The target is a response regulator transcription factor from Lysobacter.

Target sequence: MIRVFAVDAQPLIRAGLRWIAHQAGDIVVVGEADRAETALRALIALEIDLVLCSTQLPDLDGVDFLRRLPARPWVLALAAGHDGVLPKHLFAAGARGYLSYGCTPAAVVRAVREVAAGRRYLDDGLASRVLFGDSPFDRLSMRELEVARLTARGDGIQRIAVALGMADSTVRTHRSRLFDKLGVRSDAALTRLALEHGLLP

Starting nanobody, numbered sequentially: QVQLVESGGGLVQPGGSLRLSCAASGFTFSSYVMNWYRQVPGQGLEWVTSIGNLGRINYADSVKGRFTVSRDNPKSTVSLQMNSLKPEDTGVYYCMAFSPFNPGEEHWGQGTQVTVSS

Backbone model:
């Protein structure tokens, strides 16, 4: 029986993980938290084989949370794909696996089993970027990477501002900085670079 | 309604022993993590020990080897045996409980005074 502690701000995600675990038969969620502070406190007293945690928590970013965890239990990171945190940064901080929220229940089960066994888990497409890529996007801040991904998808300034909960002027500032850092001069050039380095599918 | 009541505090000489007890009601005791904290004069609230719903135990470094936590699920009690007490162990000791599924919702007792003085 693989004992999982689930850390995610969204109650529906935690409920879904409990359901997936129940259906698997060899996985049990033994506790959950909606933020890093309470997760760290609860983990002191619980029998855990694996932490399944969001990269976006209200009180601590996912990389910093991973750095505060002990070497055991193993960690499987769950990411939205647009939150600006790259798999290589999570693995450097101690994660053993990476899942997107868009994954299937079967992928969750496979990842839990692999990581609990001490193995690393990645999507096949992500493995190439983690193992071989030195991405220019690694130089961007979390906010710059969020703006870069949405800009590369074709979203305008106003739509990005709404999506990220920031002012239009703040979006423009991040866009200018990321363009300078990446050496691109247009949205088209950004989109091409994003496709080449796996920021876009 | 959730209720935690600590008892067993008192005055003791350095090197002595005390046994604290926390009686719990209003929740499924066997499913909760039970904790002891203390408020030392002039300092903030300090974690002392936790005992998990499945019996995993951890202690603060300052009390390891001297304190022993235990739980009695049929009686809905958690106990803290404190041996080799030092003046720096003086404080108000609180019992705290949380569910592993909602650890942000903490239930606290009123505390019991422990005084270690020559």
């Amino acid at each position: 029986m693989i004992r999982v502690f689930a850390v995610d701000a969204q109650p529906l995600i935690r409920a879904g993980l409990r359901w997936i675990a129940h259906q698997a038969g060899d996985i049990v969620v033994v506790g959950e938290a909606d933020r890093a502070e309470t997760a760290l406190r609860a983990l002191i007293a619980l029998e855990i084989d694996l932490v399944l945690c969001s990269t976006q928590l209200p009180d601590l970013d996912g990389v910093d949370f991973l750095r505060r965890l002990p070497a055991r239990p193993w960690v499987l990171a769950l990411a939205a794909g647009h939150d600006g945190v790259l798999p290589k940064h999570l693995f450097a901080a101690g994660a053993r696996g990476y899942l997107s929220y868009g994954c299937t229940p079967a992928a969750v089960v496979r990842a839990v089993r692999e990581v609990a066994a001490g193995r690393r888990y990645l999507d096949d497409g992500l493995a190439s970027r983690v193992l071989f890529g030195d991405s220019p996007f690694d130089r961007l801040s979390m906010r710059e990477l969020e703006v870069a991904r949405l800009t590369a998808r074709g979203d305008g300034i106003q739509r990005i501002a709404v999506a990220l909960g920031m002012a239009d002027s703040t979006v423009r500032t991040h866009r200018s900085r990321l363009f300078d850092k990446l050496g691109v001069r247009s949205d088209a050039a950004l989109t091409r670079l994003a496709l080449e380095h796996g920021l876009l599918p | 309604q959730v209720q935690l009541v600590e008892s067993g505090g008192g005055l003791v000489q350095p090197g002595g022993s005390l046994r604290l007890s926390c009686a719990a009601s209003g929740f499924t005791f066997s499913s909760y993590v039970m904790n002891w904290y203390r408020q030392v004069p002039g300092q903030g609230l300090e974690w002392v020990t936790s005992i998990g719903n499945l019996g995993r135990i951890n202690y603060a470094d300052s009390v390891k080897g001297r304190f022993t936590v235990s739980r009695d699920n049929p009686k809905s009690t958690v106990s803290l045996q404190m041996n080799s007490l030092k003046p720096e162990d003086t404080g108000v000791y609180y019992c705290m409980a949380f569910s592993p599924f909602n650890p942000g919702e903490e239930h606290w007792g009123q505390g019991t005074q422990v005084t270690v003085s020559s």

All structures and binding effects here are model predictions, which experiments might not bear out.

The first design carries F98Y in CDR3 and underperforms the starting nanobody, its parent, in silico. Both rings rest on target Ala42, and binder Val33 gains contact with target Ala45. These contacts do not explain the loss, though the added hydroxyl may suit a nonpolar site poorly.

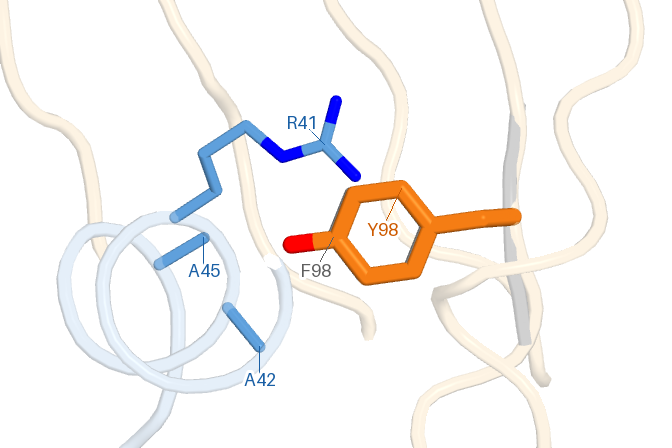
F98Y beside target Arg41, Ala42 and Ala45, with the old side chain gray, the new one orange and the target blue. Dashes in these pictures mark polar contacts in a single prediction; a bond that most other predictions lack is treated as absent in the text.

R56Y, in CDR2, leaves predicted binding about the same and is not kept. Tyrosine still covers target Ala45, Leu46 and Glu47 but lacks arginine's hydrogen bond to the Leu46 backbone. New contacts from binder Val33 and Ser50 to target Ala45 may compensate.

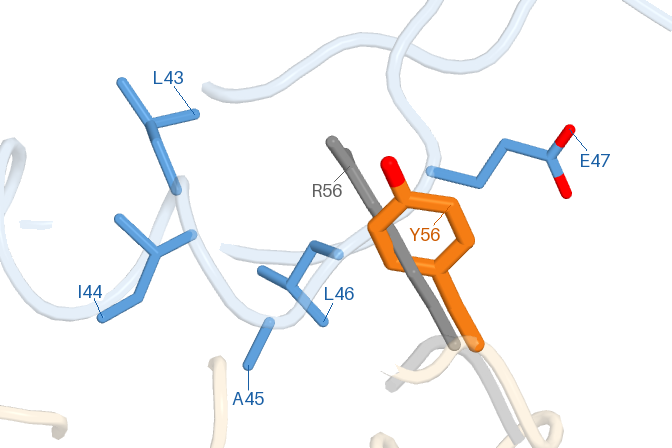
R56Y with target residues Leu43 to Glu47.

The CDR3 substitution P103Y is predicted to weaken binding greatly. Proline nestles against target Glu32, Ala33, Thr38 and Ala42, whereas the variant cannot be placed reliably. Tyrosine may be too bulky, or the loop may need proline's rigidity.

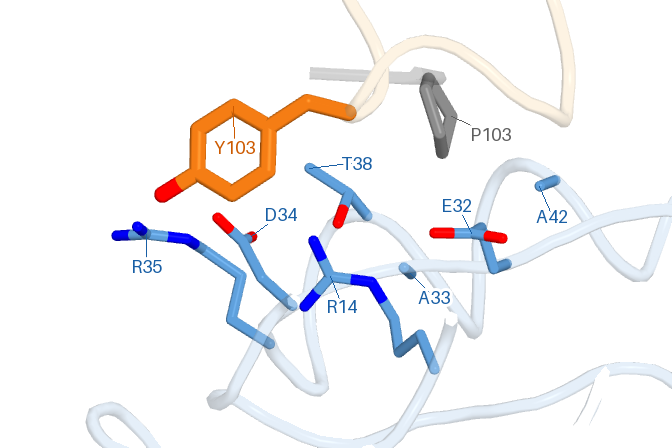
P103Y overlaid on the parent's pose, near target Glu32, Ala33, Thr38 and Ala42.

With G104N, also in CDR3, the design is level with the parent by the score and is set aside. Glycine only grazes target Thr38 and Arg41, while asparagine leans on Thr38 and hydrogen-bonds to it and to target Asp34. The new bonds may merely repay the cost of stripping water from polar groups.

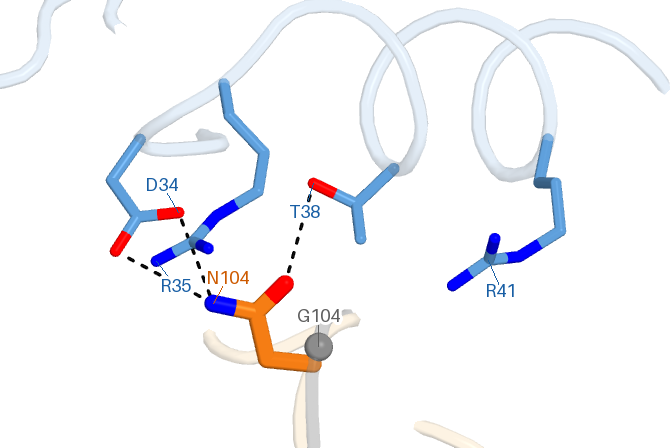
G104N with target Asp34, Arg35, Thr38 and Arg41.

F98P brings a large predicted loss. The ring that met target Ala42 is gone, and no dependable binding mode emerges. Proline restricts the backbone and removes its amide hydrogen, which could distort the base of CDR3.

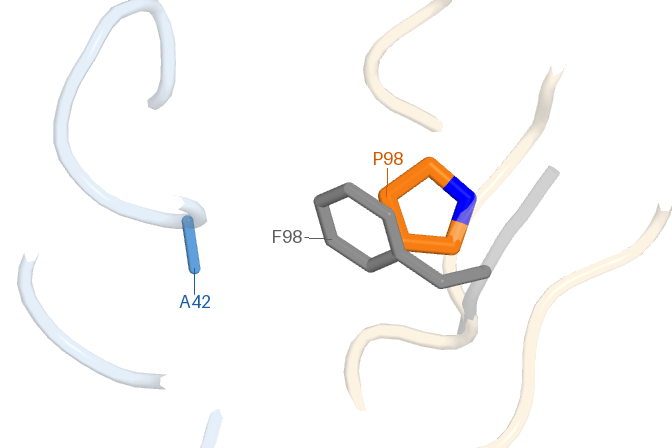
F98P next to target Ala42.

Further along CDR3, P100T is far inferior by the score. The parent's proline touches target Leu46 and forms a main-chain hydrogen bond with the backbone of target Glu32. The variant's placement is uncertain; a polar, β-branched threonine may support this arrangement poorly.

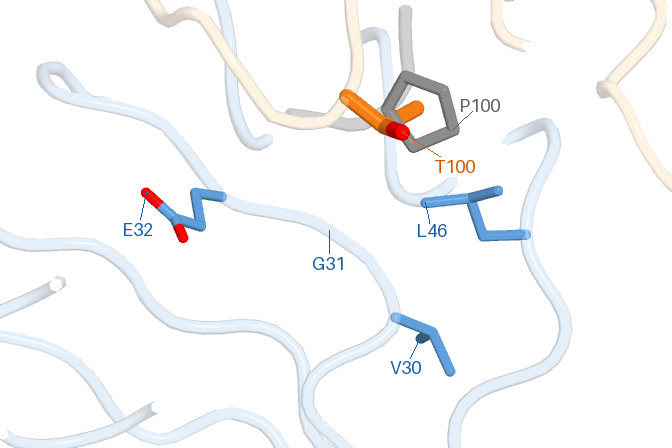
P100T with target Val30, Gly31, Glu32 and Leu46.

In CDR1, V33I is predicted to strengthen binding, and this design becomes the parent. Valine scarcely reaches target Ala45 and Leu46, whereas isoleucine sits against both. Its extra carbon plausibly fills a gap at this hydrophobic patch, where a target helix ends.

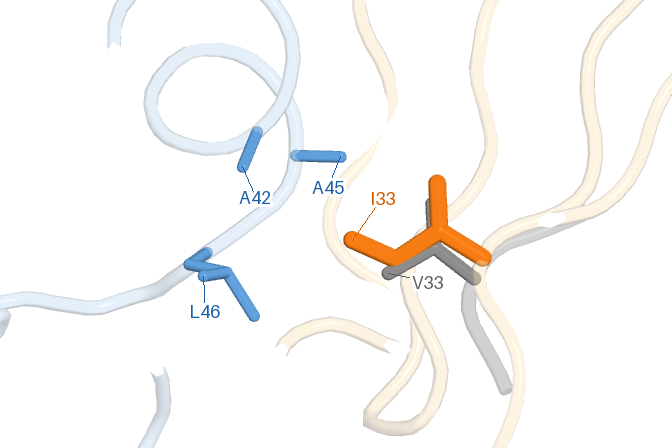
V33I with target Ala42, Ala45 and Leu46.

R56K/F98L/P100L outperforms the new parent in silico and replaces it. Lys56 retains arginine's contacts, including the hydrogen bond to the target Leu46 backbone. Leu98 reaches target Arg41 as well as Ala42, and Leu100 adds target Gly31 while preserving the Leu46 contact and the backbone bond to Glu32. Nearby, binder Pro103 trades target Thr38 for Arg14 and Asp34, and binder Phe101 leaves target Val29 and Glu32. The leucines may fit the surface more closely, but no substitution can be credited alone.

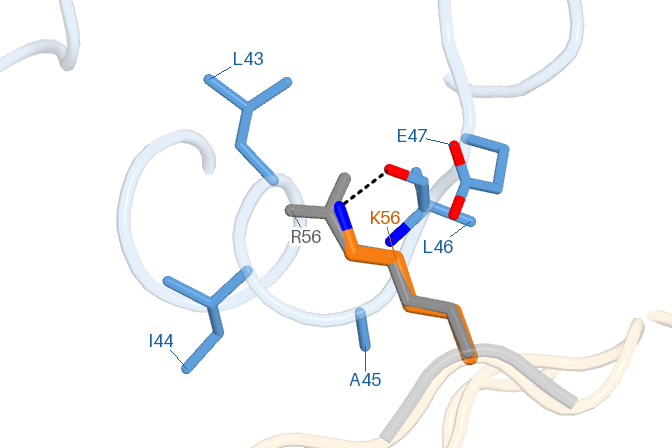
R56K with target residues Leu43 to Glu47.

For I33M/M96E/F101M, the outcome is a large predicted loss. Glu96 in CDR3 forms a salt bridge with target Arg41, which methionine hardly reached. However, Met33 exchanges target Leu46 for Arg41, and Met101 only brushes the stretch where phenylalanine lay on target Val30 and Gly31. Binder Lys56 also loses its hold on target Leu46, and binder Leu100 on Gly31. These losses seem to outweigh both the salt bridge and a new contact from binder Leu98 to target Thr38.

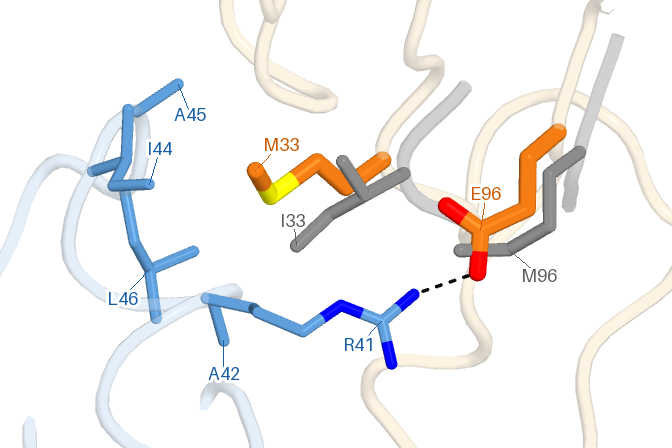
I33M and M96E with target Arg41, Ala42, Ala45 and Leu46.

P103F underperforms the parent in silico by a wide margin. Phenylalanine keeps target Arg14 and Asp34 and adds Pro11, but gives up Glu32 and Ala33. Together with P103Y, this suggests that an aromatic ring cannot stand in for the compact proline.

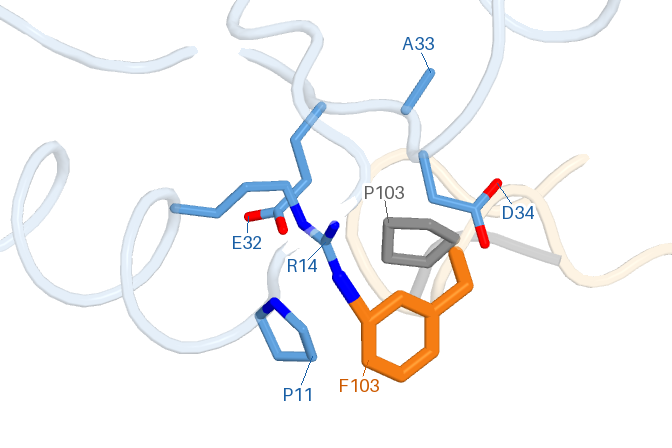
P103F with target Pro11, Arg14 and Glu32 to Asp34.

Combining G52L/F101I/P103W is predicted to weaken binding severely. In the parent, CDR2 Gly52 lies just within reach of target Ala45, while Phe101 and Pro103 cover the target loop from Val30 to Asp34. The variant has no trustworthy placement. Tryptophan repeats the aromatic change at position 103, although any of the three could contribute.

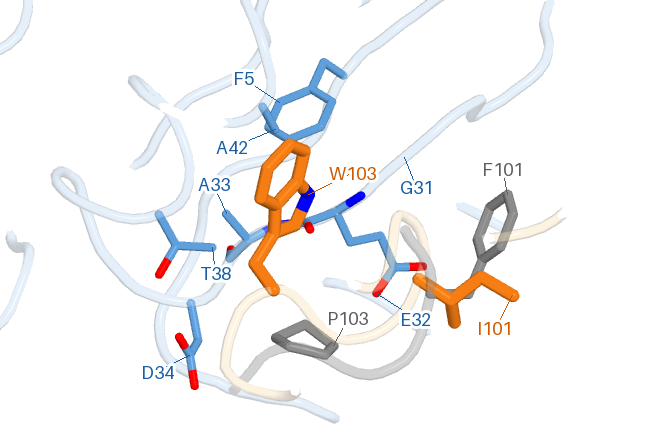
P103W and F101I overlaid on the parent's pose, near target Phe5 and Gly31 to Asp34.

G52A alone proves far inferior by the score. Alanine makes fuller contact with target Ala45 than glycine does, so the contacts offer no explanation. CDR2 may need a backbone shape that glycine adopts more easily.

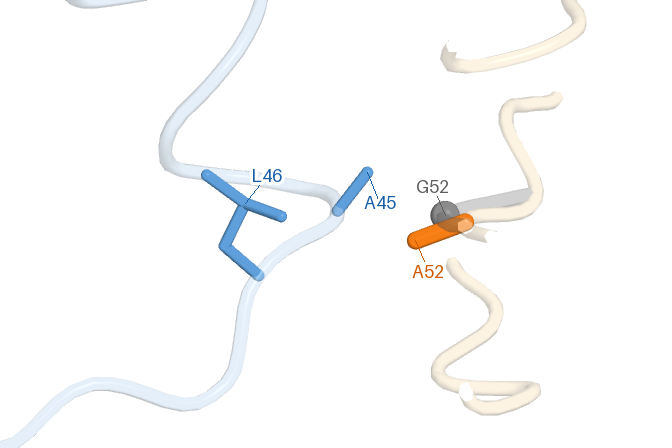
G52A beside target Ala45 and Leu46.

K56N/N58V/E106H yields a steep predicted loss. Asn56 lacks lysine's contact with target Glu47 and its bond to the Leu46 backbone, while Val58 in CDR2 touches target Ile44 as asparagine did. In CDR3, His106 finds no lasting partner, so glutamate's salt bridge to target Arg41 disappears. Removing a negative charge near target Glu37 apparently does not make up for these losses.

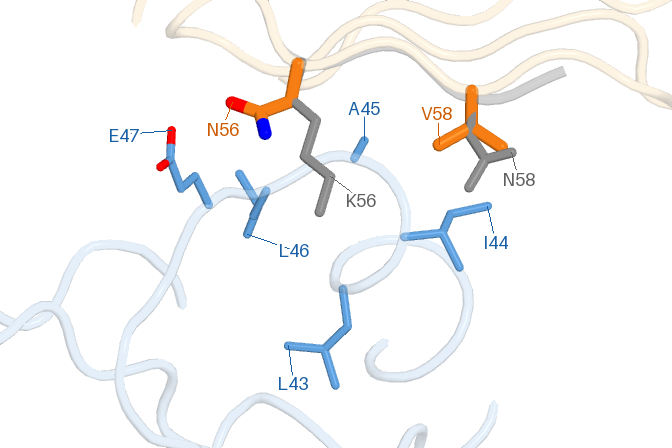
K56N and N58V with target residues Leu43 to Glu47.

The design bearing K56S/N58D/P103N greatly underperforms in silico. It alters residues that meet target Ile44 to Glu47 and Glu32 to Asp34, and its docking is too uncertain to assign new contacts. Serine's short reach, aspartate's charge and the loss of proline are all possible causes.

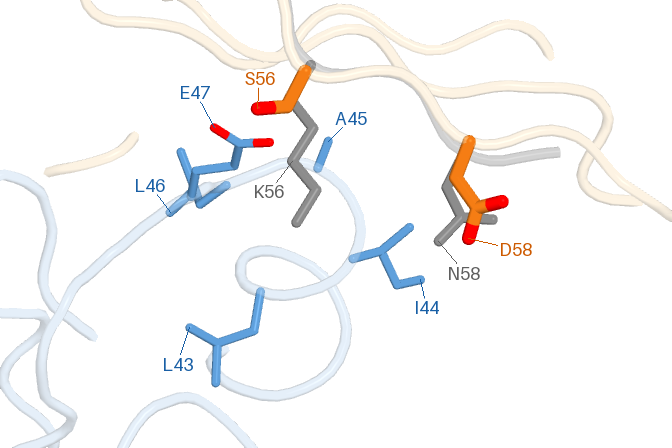
K56S and N58D with target residues Leu43 to Glu47.

L98K is predicted to weaken binding sharply. Leucine lies against target Arg41 and Ala42, whereas lysine merely skims Thr38, and the salt bridge from binder Glu106 to Arg41 breaks. A positive charge is probably unwelcome beside that arginine.

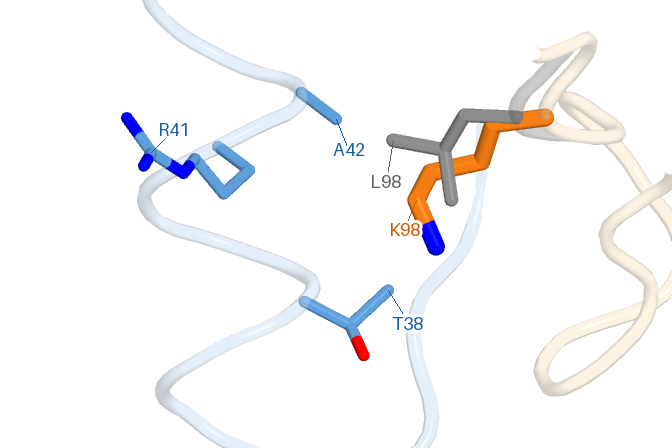
L98K with target Thr38, Arg41 and Ala42.

With G52D, the design is much inferior to the parent by the score. Glycine's glancing contact with target Ala45 gives way to a complex that cannot be modelled reliably. As with alanine, the side chain may disturb CDR2, here also bringing charge toward a nonpolar patch.

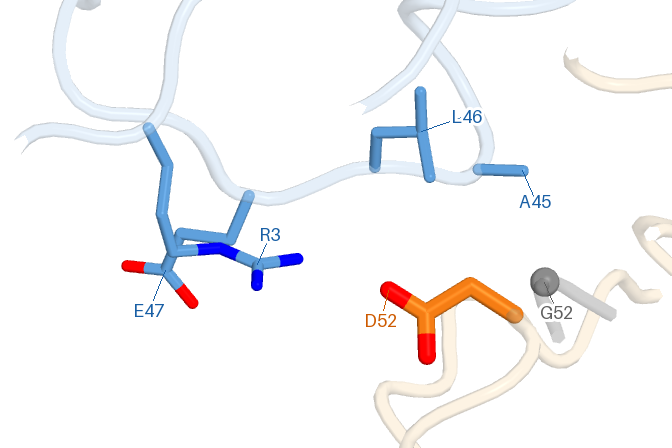
G52D with target Arg3, Ala45, Leu46 and Glu47.

S99A, in CDR3, makes no appreciable predicted difference and is not retained. Serine hardly meets target Glu32 and alanine has no persistent contact, so the hydroxyl seems dispensable. Binder Phe101 regains target Val29 and Glu32 without evident benefit.

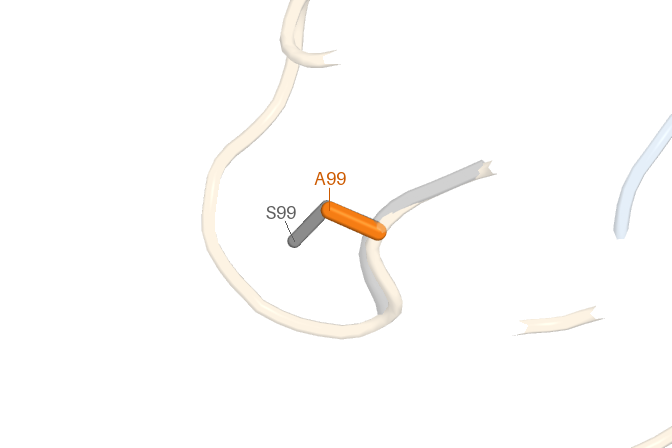
S99A, with no target residue close enough to draw.

The best design overall is V33I/R56K/F98L/P100L, which is far superior to the start by the score and has a confidently predicted interface.

Its sequence is: QVQLVESGGGLVQPGGSLRLSCAASGFTFSSYIMNWYRQVPGQGLEWVTSIGNLGKINYADSVKGRFTVSRDNPKSTVSLQMNSLKPEDTGVYYCMALSLFNPGEEHWGQGTQVTVSS

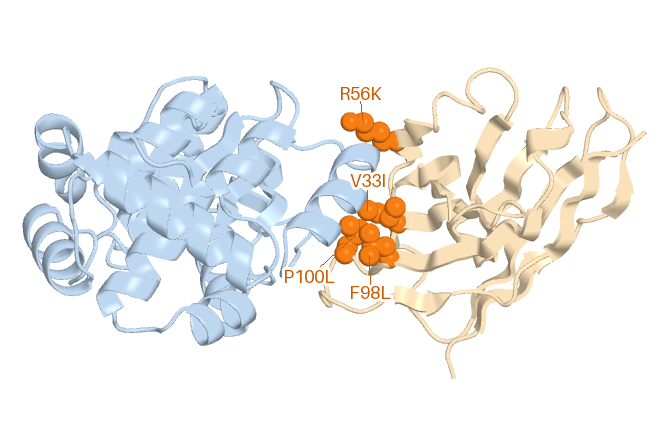
The final complex, with the target pale blue, the binder pale orange and the substituted side chains as orange spheres.

The predictions favor a binder that covers the target's helix end, from Arg41 to Leu46, and its loop from Val30 to Asp34 with mostly nonpolar side chains. On the binder, aliphatic Ile33, Leu98 and Leu100 suit this surface, though only Ile33 shows its benefit in isolation. Framework Trp47 and CDR2 Asn58 meet target Ile44. Along the target loop, the favored binder has aromatic Phe101, compact Pro103 and a backbone hydrogen bond from position 100 to target Glu32. Its other polar links are a long side chain at 56 that bonds to the target Leu46 backbone and an acid at 106 paired with target Arg41.

The predictions disfavor replacing binder Gly52, putting an aromatic ring at 103 or threonine at 100, and placing tyrosine, proline or lysine at 98. They also suggest that an added hydrogen bond or salt bridge is no assurance of a gain, especially when existing nonpolar contacts are lost in the same design.